Target, a bacterial plasmid stabilization protein: MRLVITEKAEKDLAGLDRRTSQRIRDAFDVMITNVNMVDLKKLKGTRDRWRLRVGDYRVLLQIVGDEATVYALRVKHRKEAYK

Starting binder, a nanobody: EVQLQESGGGLVQAGGSLRLSCAASGSLLKGNMVGWYRQAPGKQREVVAVINSDGDRYYVDSVKGRFTISRDNAKNTVYLQMNSLKPEDTAVYYCNVLGRSGRPLGEWGKGTLVTVSS

In silico complex, binder last:
């Protein structure tokens, strides 16, 4: 499994304090090691969108192909996150 | 030189408990995530628990609620408390540091054998 953090997601992370940003990046590394270790939920009504929960933050993901590549699209606080 | 040393394994009856220790030399644990892995005979080494530098804990479903990973920064040590052990937990247990992209960064140690009898 390969993770690509998009320019928008990198900008979202850069807008967070360093500790929070690092905790989210740690969760990405855990997810790449084993997806079953993280709080991951498929978004209903979508073909390939998932939500990763890290504390008060939500990461919008897209999984492409046979789960070979995962794109981190956005990082939002739960008050601002999509469904 | 930074190295990881596993200890605390042994033979235990099903339902029993063990506490594994992962001692590090140098600053290997500072700022890094540490994982416990296990390798059963004939199987690939698999991660079972991870703890980051902030103390966030992650587990695979098969050990969730039974195993607890923890760290003691003063002793530069990470522990795995293993409760309600089952025969399928039998394996050599290893610790290592997780890097970016989820790859172990350190050299693998000798591991510590856990054998759970039925």
């Amino acid at each position: 499994m390969r993770l690509v953090i998009t320019e928008k997601a990198e900008k979202d992370l850069a807008g967070l304090d360093r500790r929070t940003s690092q905790r989210i990046r740690d969760a990405f590394d855990v997810m790449i090691t084993n997806v079953n270790m993280v709080d991951l939920k498929k978004l209903k009504g979508t073909r390939d969108r998932w939500r990763l929960r890290v504390g008060d933050y939500r990461v919008l993901l897209q999984i492409v192909g046979d789960e070979a590549t995962v794109y981190a699209l956005r990082v939002k606080h739960r008050k601002e996150a999509y469904k | 030189e930074v190295q990881l040393q596993e200890s605390g394994g042994g033979l235990v009856q099903a339902g029993g408990s063990l506490r594994l220790s992962c001692a590090a030399s140098g600053s290997l644990l500072k700022g890094n995530m540490v994982g416990w892995y296990r390798q059963a005979p004939g199987k690939q080494r698999e991660v079972v628990a991870v703890i980051n530098s902030d103390g966030d804990r992650y587990y695979v479903d098969s050990v969730k609620g039974r195993f607890t990973i923890s760290r003691d920064n003063a002793k530069n040590t990470v522990y795995l408390q293993m409760n309600s052990l089952k025969p399928e937990d039998t394996a050599v247990y290893y610790c290592n540091v997780l890097g970016r992209s989820g790859r172990p960064l350190g050299e693998w140690g000798k591991g510590t054998l856990v054998t759970v009898s039925s």

Residues are numbered sequentially along each chain, not by an antibody scheme. All structures and binding changes described here come from computation, not the laboratory.

The site is largely helical. The target presents a charged patch, with Arg19, Arg23, Asp26 and Asp29, beside a less polar one formed by Val30, Thr33, Met37 and Val38. The nanobody's Asp54 and Asp56, in CDR2, pair with the two arginines, while its Val47, Val50, Tyr58 and Val60 gather around the target's Met37. Each step mutates the template, the best binder so far, and is compared with it.

## Step 1: positions 33, 52 and 58

With threonine in place of both Met33 (CDR1) and Asn52 (CDR2), and glutamine in place of Tyr58, binding is expected to decrease sharply. In the template, Met33 lies against the target's Asp26, Asp29 and Val30, Asn52 hydrogen-bonds to Asp26, and Tyr58 covers Val30, Met37 and Val38. The variant cannot be placed reliably. Losing two large packing side chains is a plausible cause, though the three mutations are not separated.

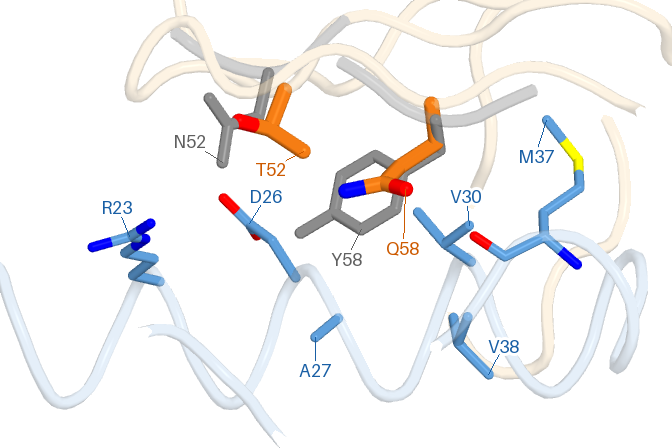
Gln58 and Thr52 with target Arg23, Asp26, Val30 and Met37; in close-ups, old side chains are gray, new ones orange and target residues blue. The close-ups each come from a single predicted structure, whose polar contacts are dashed; the discussion ignores those that don't recur across predictions.

## Step 2: positions 54 and 58

Glutamate in place of Asp54, with aspartate in place of Tyr58, leaves the predicted hold on the target far looser. Again no dependable pose emerges. Glutamate retains the charge that pairs with the target's Arg19, whereas aspartate offers a short, charged group to the hydrophobic surface that the ring covered. Chemistry makes position 58 the likelier culprit.

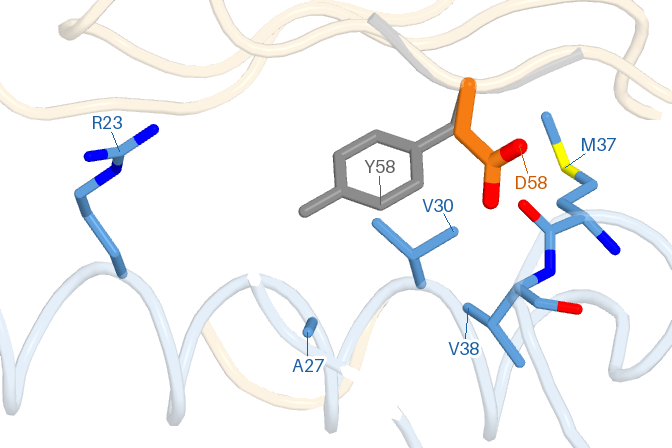
Aspartate in place of Tyr58, laid onto the earlier pose, with target Val30, Met37 and Val38.

## Step 3: positions 52 and 101

Threonine in place of Asn52, with phenylalanine in place of Ser101 in CDR3, is a predicted winner for binding. Thr52 still rests against the target's Asp26, without the hydrogen bond. Phe101 keeps the backbone hydrogen bond to Asp29 and reaches Leu3 on a target strand, a natural partner for an aromatic ring. The binder's Val47 gains the target's Asn34, while Met33 loses Val30 and Gly102 loses its backbone bond to Thr33. The new hydrophobic contact may outweigh these losses, but the credit belongs to the pair. This variant becomes the template.

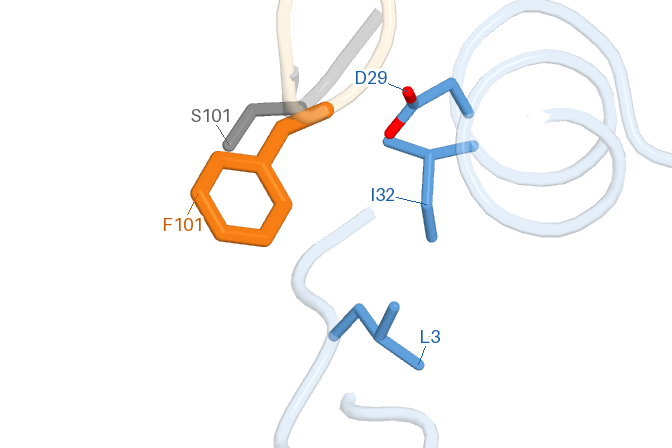
Phenylalanine in place of Ser101, with target Leu3, Asp29 and Ile32.

## Step 4: position 54

With glutamate alone in place of Asp54, the complex is predicted to form more readily. The salt bridge to the target's Arg19 and the contact with Arg23 persist, packing shifts from Arg19 to Gln22, and the binder's Met33 regains Val30. The extra methylene probably lets the side chain lie more comfortably along the helix. Glu54 is carried forward, and its success strengthens the suspicion against Asp58 in step 2.

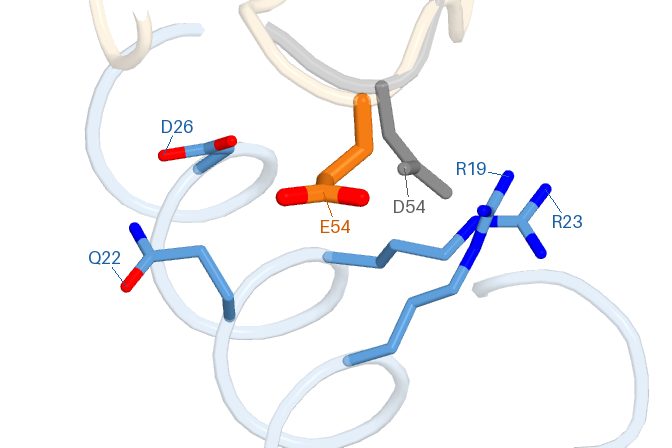
Glutamate in place of Asp54, with target Arg19, Gln22, Arg23 and Asp26.

## Step 5: positions 56 and 102

The variant with asparagine in place of Asp56 and proline in place of Gly102 is predicted to be strongly affinity-lowering. Neutral Asn56 still touches the target's Arg23 but cannot form the salt bridge. Pro102 loses glycine's faint contacts and may constrain CDR3. Other binder contacts also go: Met33 with Val30, Glu54 with Arg23, and a hydrogen bond that the template's Ser53 makes to Asp26. Either mutation could be responsible.

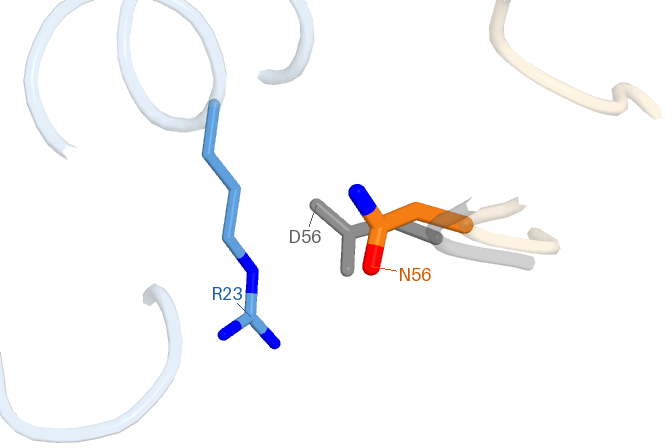
Asparagine in place of Asp56, with target Arg23.

## Step 6: positions 50 and 59

Tyrosine in place of Val50, with isoleucine in place of Tyr59, both in CDR2, is likely to be very detrimental to binding. Valine touches only the target's Met37, while the ring also reaches Val30 and Thr33. Position 59 stays peripheral. The binder's Ser53 loses its bond to Asp26, so the added bulk may displace the loop despite covering more surface.

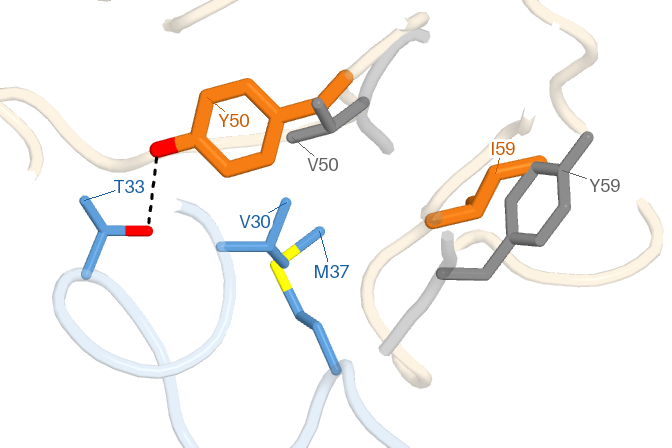
Tyr50 and Ile59, with target Val30, Thr33 and Met37.

## Step 7: position 59

With methionine in place of Tyr59, binding is expected to decrease. Tyrosine grazes the target's Asn36 and Met37, and methionine grazes only Met37. So small a difference does not explain the result. The ring may instead support the nanobody's own structure.

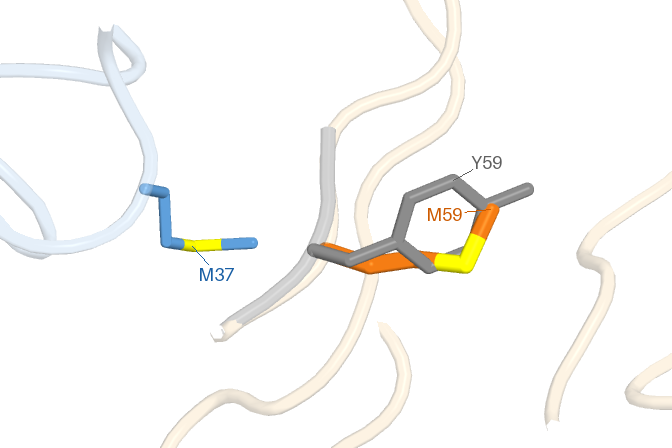
Methionine in place of Tyr59, with target Met37.

## Step 8: positions 28, 98 and 104

Serine in place of Leu28 (CDR1), isoleucine in place of Leu98 and leucine in place of Pro104 (both CDR3) leave the modelled hold tighter. Positions 28 and 104 make no lasting contact before or after, and position 98 only brushes the target's Thr33. The contacts offer no explanation, although an effect on loop shape is possible. All three mutations enter the template.

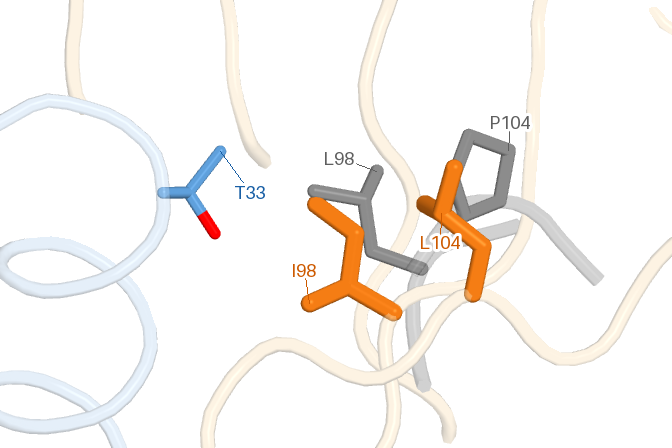
Ile98 and Leu104, with target Thr33.

## Step 9: positions 50, 52 and 100

Isoleucine in place of Val50, lysine in place of Thr52 and asparagine in place of Arg100 (CDR3) make a heavy predicted loser. In the template, Arg100 lies against the target's Arg25 and forms salt bridges with Asp26 and Asp29. The variant adopts a different pose: Asn100 meets the target's Val54 and Gly55, Lys52 leaves Asp26 for the backbone of Val38, and Ile50 scarcely reaches Met37. Lost charge pairing and added bulk in CDR2 could both contribute.

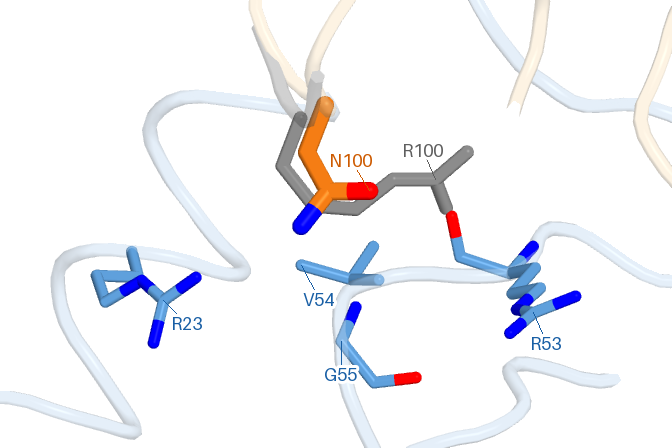
Asparagine in place of Arg100, with the old binder laid onto the new pose, and target Arg23, Arg53, Val54 and Gly55.

## Step 10: positions 53, 56 and 58

With proline in place of Ser53, glutamine in place of Asp56 and aspartate in place of Tyr58, the complex is predicted to form far less readily. No trustworthy pose is found. The mutations remove the groups that hydrogen-bond to the target's Asp26, pair with Arg23 and cover the hydrophobic patch, probably too much for CDR2 to lose at once.

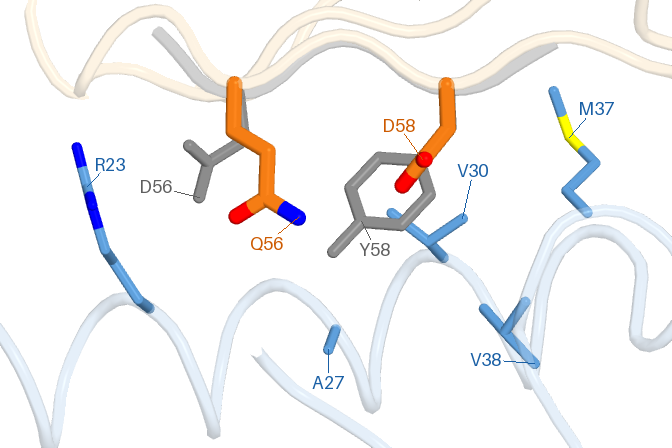
Asp58 and Gln56, laid onto the earlier pose, with target Arg23, Val30, Met37 and Val38.

## Step 11: position 54

Threonine in place of Glu54 is predicted to be affinity-preserving. In the current template, glutamate lies against the target's Gln22 and Arg23 but no longer shows the Arg19 salt bridge. Threonine keeps both contacts and adds a backbone hydrogen bond with Arg19. Fit along the helix therefore seems to matter more here than charge. The template retains Glu54.

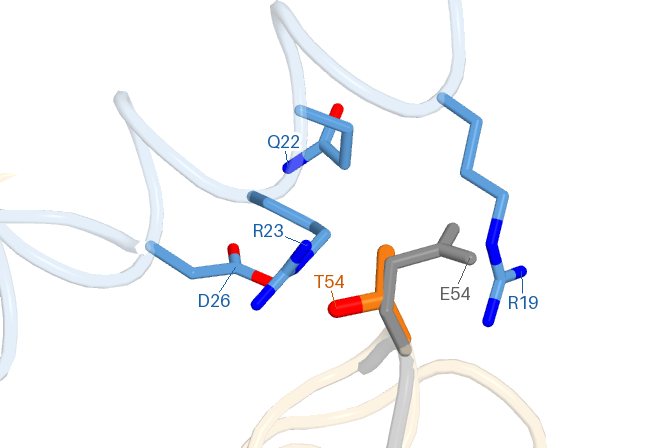
Threonine in place of Glu54, with target Arg19, Gln22, Arg23 and Asp26.

## Step 12: position 59

Phenylalanine in place of Tyr59 is likely neutral for binding. Both rings just skim the target's Met37. Taken with the methionine result, this suggests that the ring is useful and the hydroxyl dispensable. Tyr59 stays.

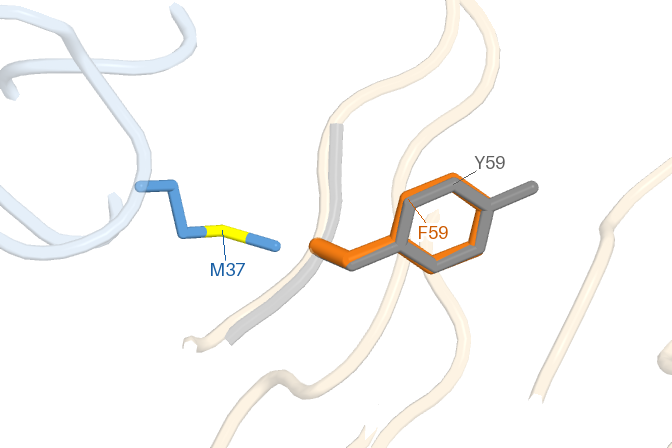
Phenylalanine in place of Tyr59, with target Met37.

## Step 13: positions 52, 53 and 54

With leucine in place of Thr52, asparagine in place of Ser53 and aspartate in place of Glu54, binding is expected to fall steeply. Leu52 hardly meets the target's Asp26, Asn53 loses serine's hydrogen bond to it, and Asp54 keeps only a marginal contact with Arg23. The whole turn loosens, suggesting that it needs closely fitting side chains.

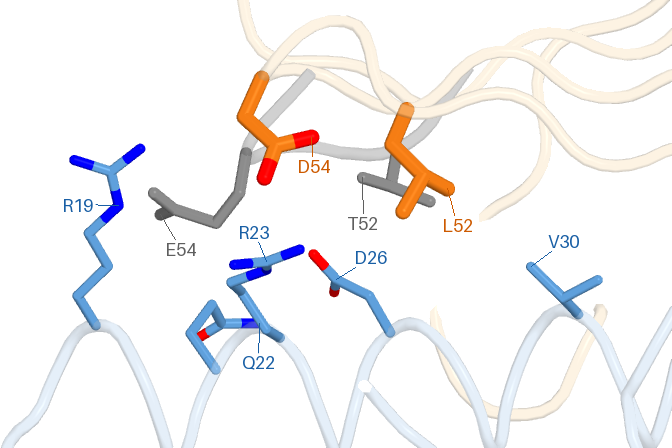
Asp54 and Leu52, with target Gln22, Arg23, Asp26 and Val30.

## Step 14: positions 56 and 58

Alanine in place of Asp56, with lysine in place of Tyr58, leaves the predicted hold looser. Alanine loses the target's Arg23 altogether. Lysine keeps Val30 and Met37, presumably through its aliphatic stem, but misses Val38. The binder's Glu54 regains the Arg19 salt bridge and Phe101 reaches the target's Ile5, which may soften the loss.

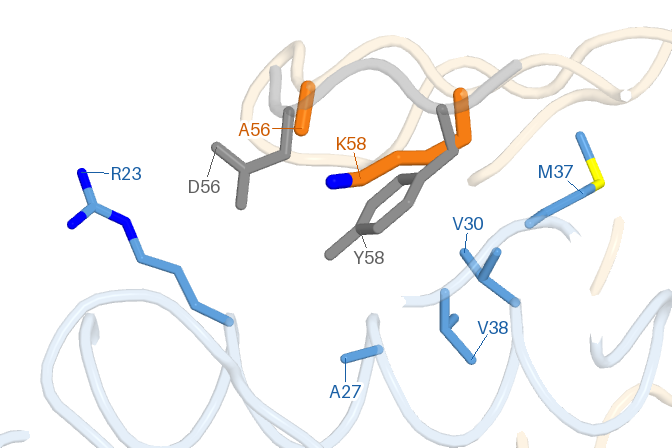
Lys58 and Ala56, with target Arg23, Val30, Met37 and Val38.

## Step 15: positions 52 and 98

Asparagine in place of Thr52, with lysine in place of Ile98, is a predicted loser. Asn52 recovers its hydrogen bond to the target's Asp26, and Lys98 makes one to Thr33. Elsewhere the binder gains contacts with Arg19, Gln22 and Val30, but Met33 loses Asp29, Val47 loses Asn34 and Ser53 loses Asp26. New polar bonds may not repay the cost of shedding water and disturbing neighbours.

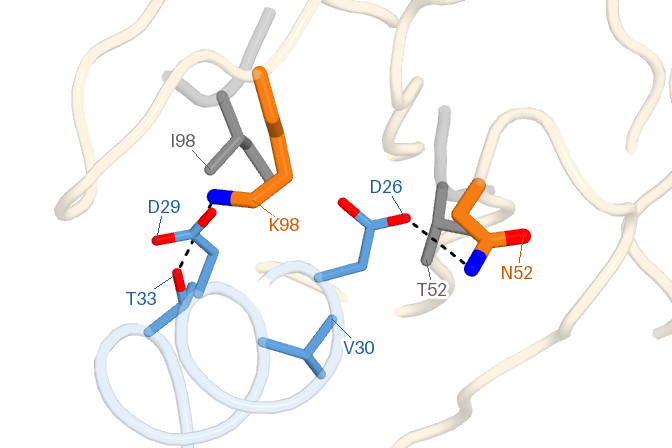
Asn52 and Lys98, with target Asp26, Asp29, Val30 and Thr33.

## Step 16: positions 53, 56 and 58

With asparagine in place of Ser53, proline in place of Asp56 and tryptophan in place of Tyr58, the complex is expected to form much less readily. Tryptophan spreads onto the target's Asp26 and Ala27, keeping Val30 and Met37 but losing Val38. Asn53 makes no stable contact, Pro56 cannot form the Arg23 salt bridge, and the binder's Glu54 slips off that arginine. These losses prevent a verdict on tryptophan alone.

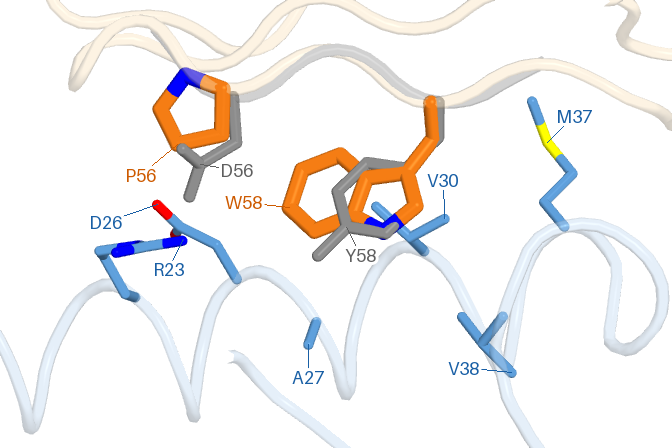
Trp58 and Pro56, with target Arg23, Asp26, Ala27, Val30 and Met37.

## Step 17: position 100

Lysine in place of Arg100 is computed to be affinity-preserving. It gives up the salt bridges to the target's Asp26 and Asp29 and the contact with Arg25, only brushing Asp29, while the binder's Glu54 pairs again with Arg19. That pairing may compensate, or a positive charge near the acids may suffice. The template keeps Arg100.

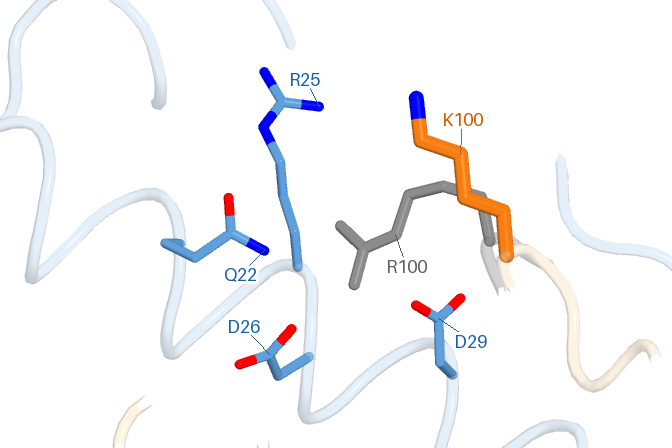
Lysine in place of Arg100, with target Arg25, Asp26 and Asp29.

## Step 18: position 102

Tyrosine in place of Gly102 is likely detrimental to binding. The ring settles against the target's Ile32 and Thr33, which glycine only grazes, and the binder's Glu54 regains its Arg19 salt bridge. These gains do not explain a decline. CDR3 may need glycine's backbone freedom, which would also fit the proline variant.

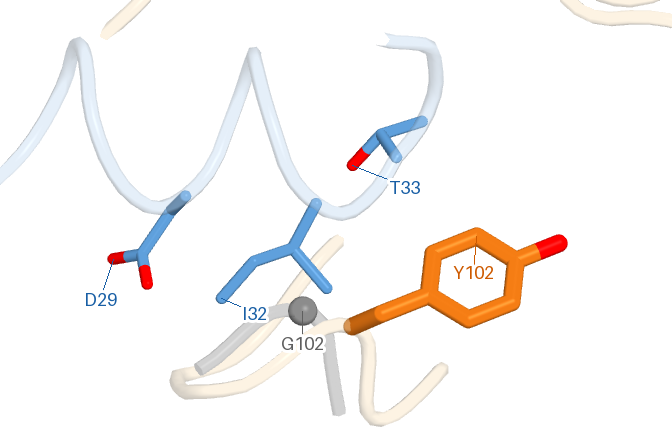
Tyrosine in place of Gly102, with target Asp29, Ile32 and Thr33.

## Step 19: positions 56 and 58

With phenylalanine in place of Asp56 and leucine in place of Tyr58, binding is expected to decrease greatly. Phe56 lies against the target's Arg23 without a salt bridge, and the binder's Glu54 loses that arginine. Leu58 keeps Val30 but misses Met37 and Val38. Hydrophobicity alone appears a poor substitute for matched charge and shape.

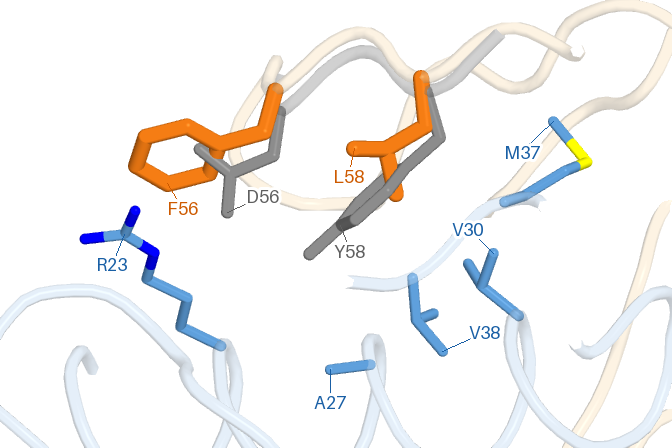
Leu58 and Phe56, with target Arg23, Val30, Met37 and Val38.

## What the target asks of a binder

The best design is the template from step 8: EVQLQESGGGLVQAGGSLRLSCAASGSSLKGNMVGWYRQAPGKQREVVAVITSEGDRYYVDSVKGRFTISRDNAKNTVYLQMNSLKPEDTAVYYCNVIGRFGRLLGEWGKGTLVTVSS

It carries Ser28, Thr52, Glu54, Ile98, Phe101 and Leu104. It is predicted to bind far better than the starting nanobody, with a confidently modelled interface.

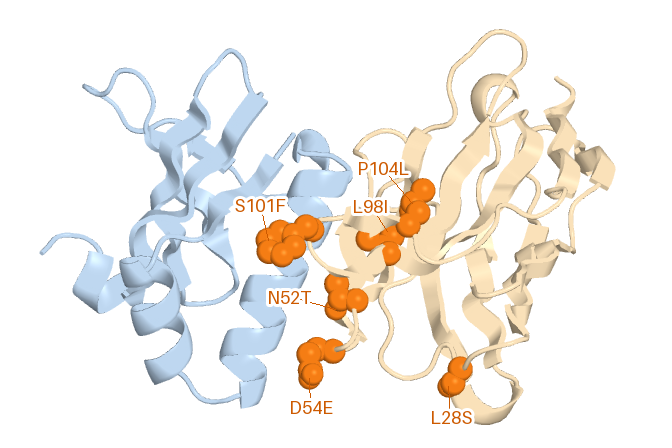
The final complex, with the target pale blue, the binder pale orange and side chains that differ from the start as orange spheres.

On the charged patch, the predictions favor the binder's Asp56 opposite the target's Arg23, and small hydroxyl-bearing residues at 52 and 53 against Asp26. Position 54 accepts glutamate or threonine along Gln22 and Arg23. Position 100 accepts arginine or lysine near the target's acids.

On the less polar surface, they favor Tyr58 across the target's Val30, Met37 and Val38, flanked by the binder's Met33 and compact valines at 47, 50 and 60. Phe101 extends the interface to the target's Leu3. Away from the main contacts, they favor an aromatic ring at 59 and glycine at 102.

The predictions discourage removing the charge at 56, replacing Tyr58 or enlarging positions 50, 52 and 53, although these changes were only tried alongside other mutations. They also discourage adding contacts for their own sake, since touching more of this target does not reliably improve predicted binding.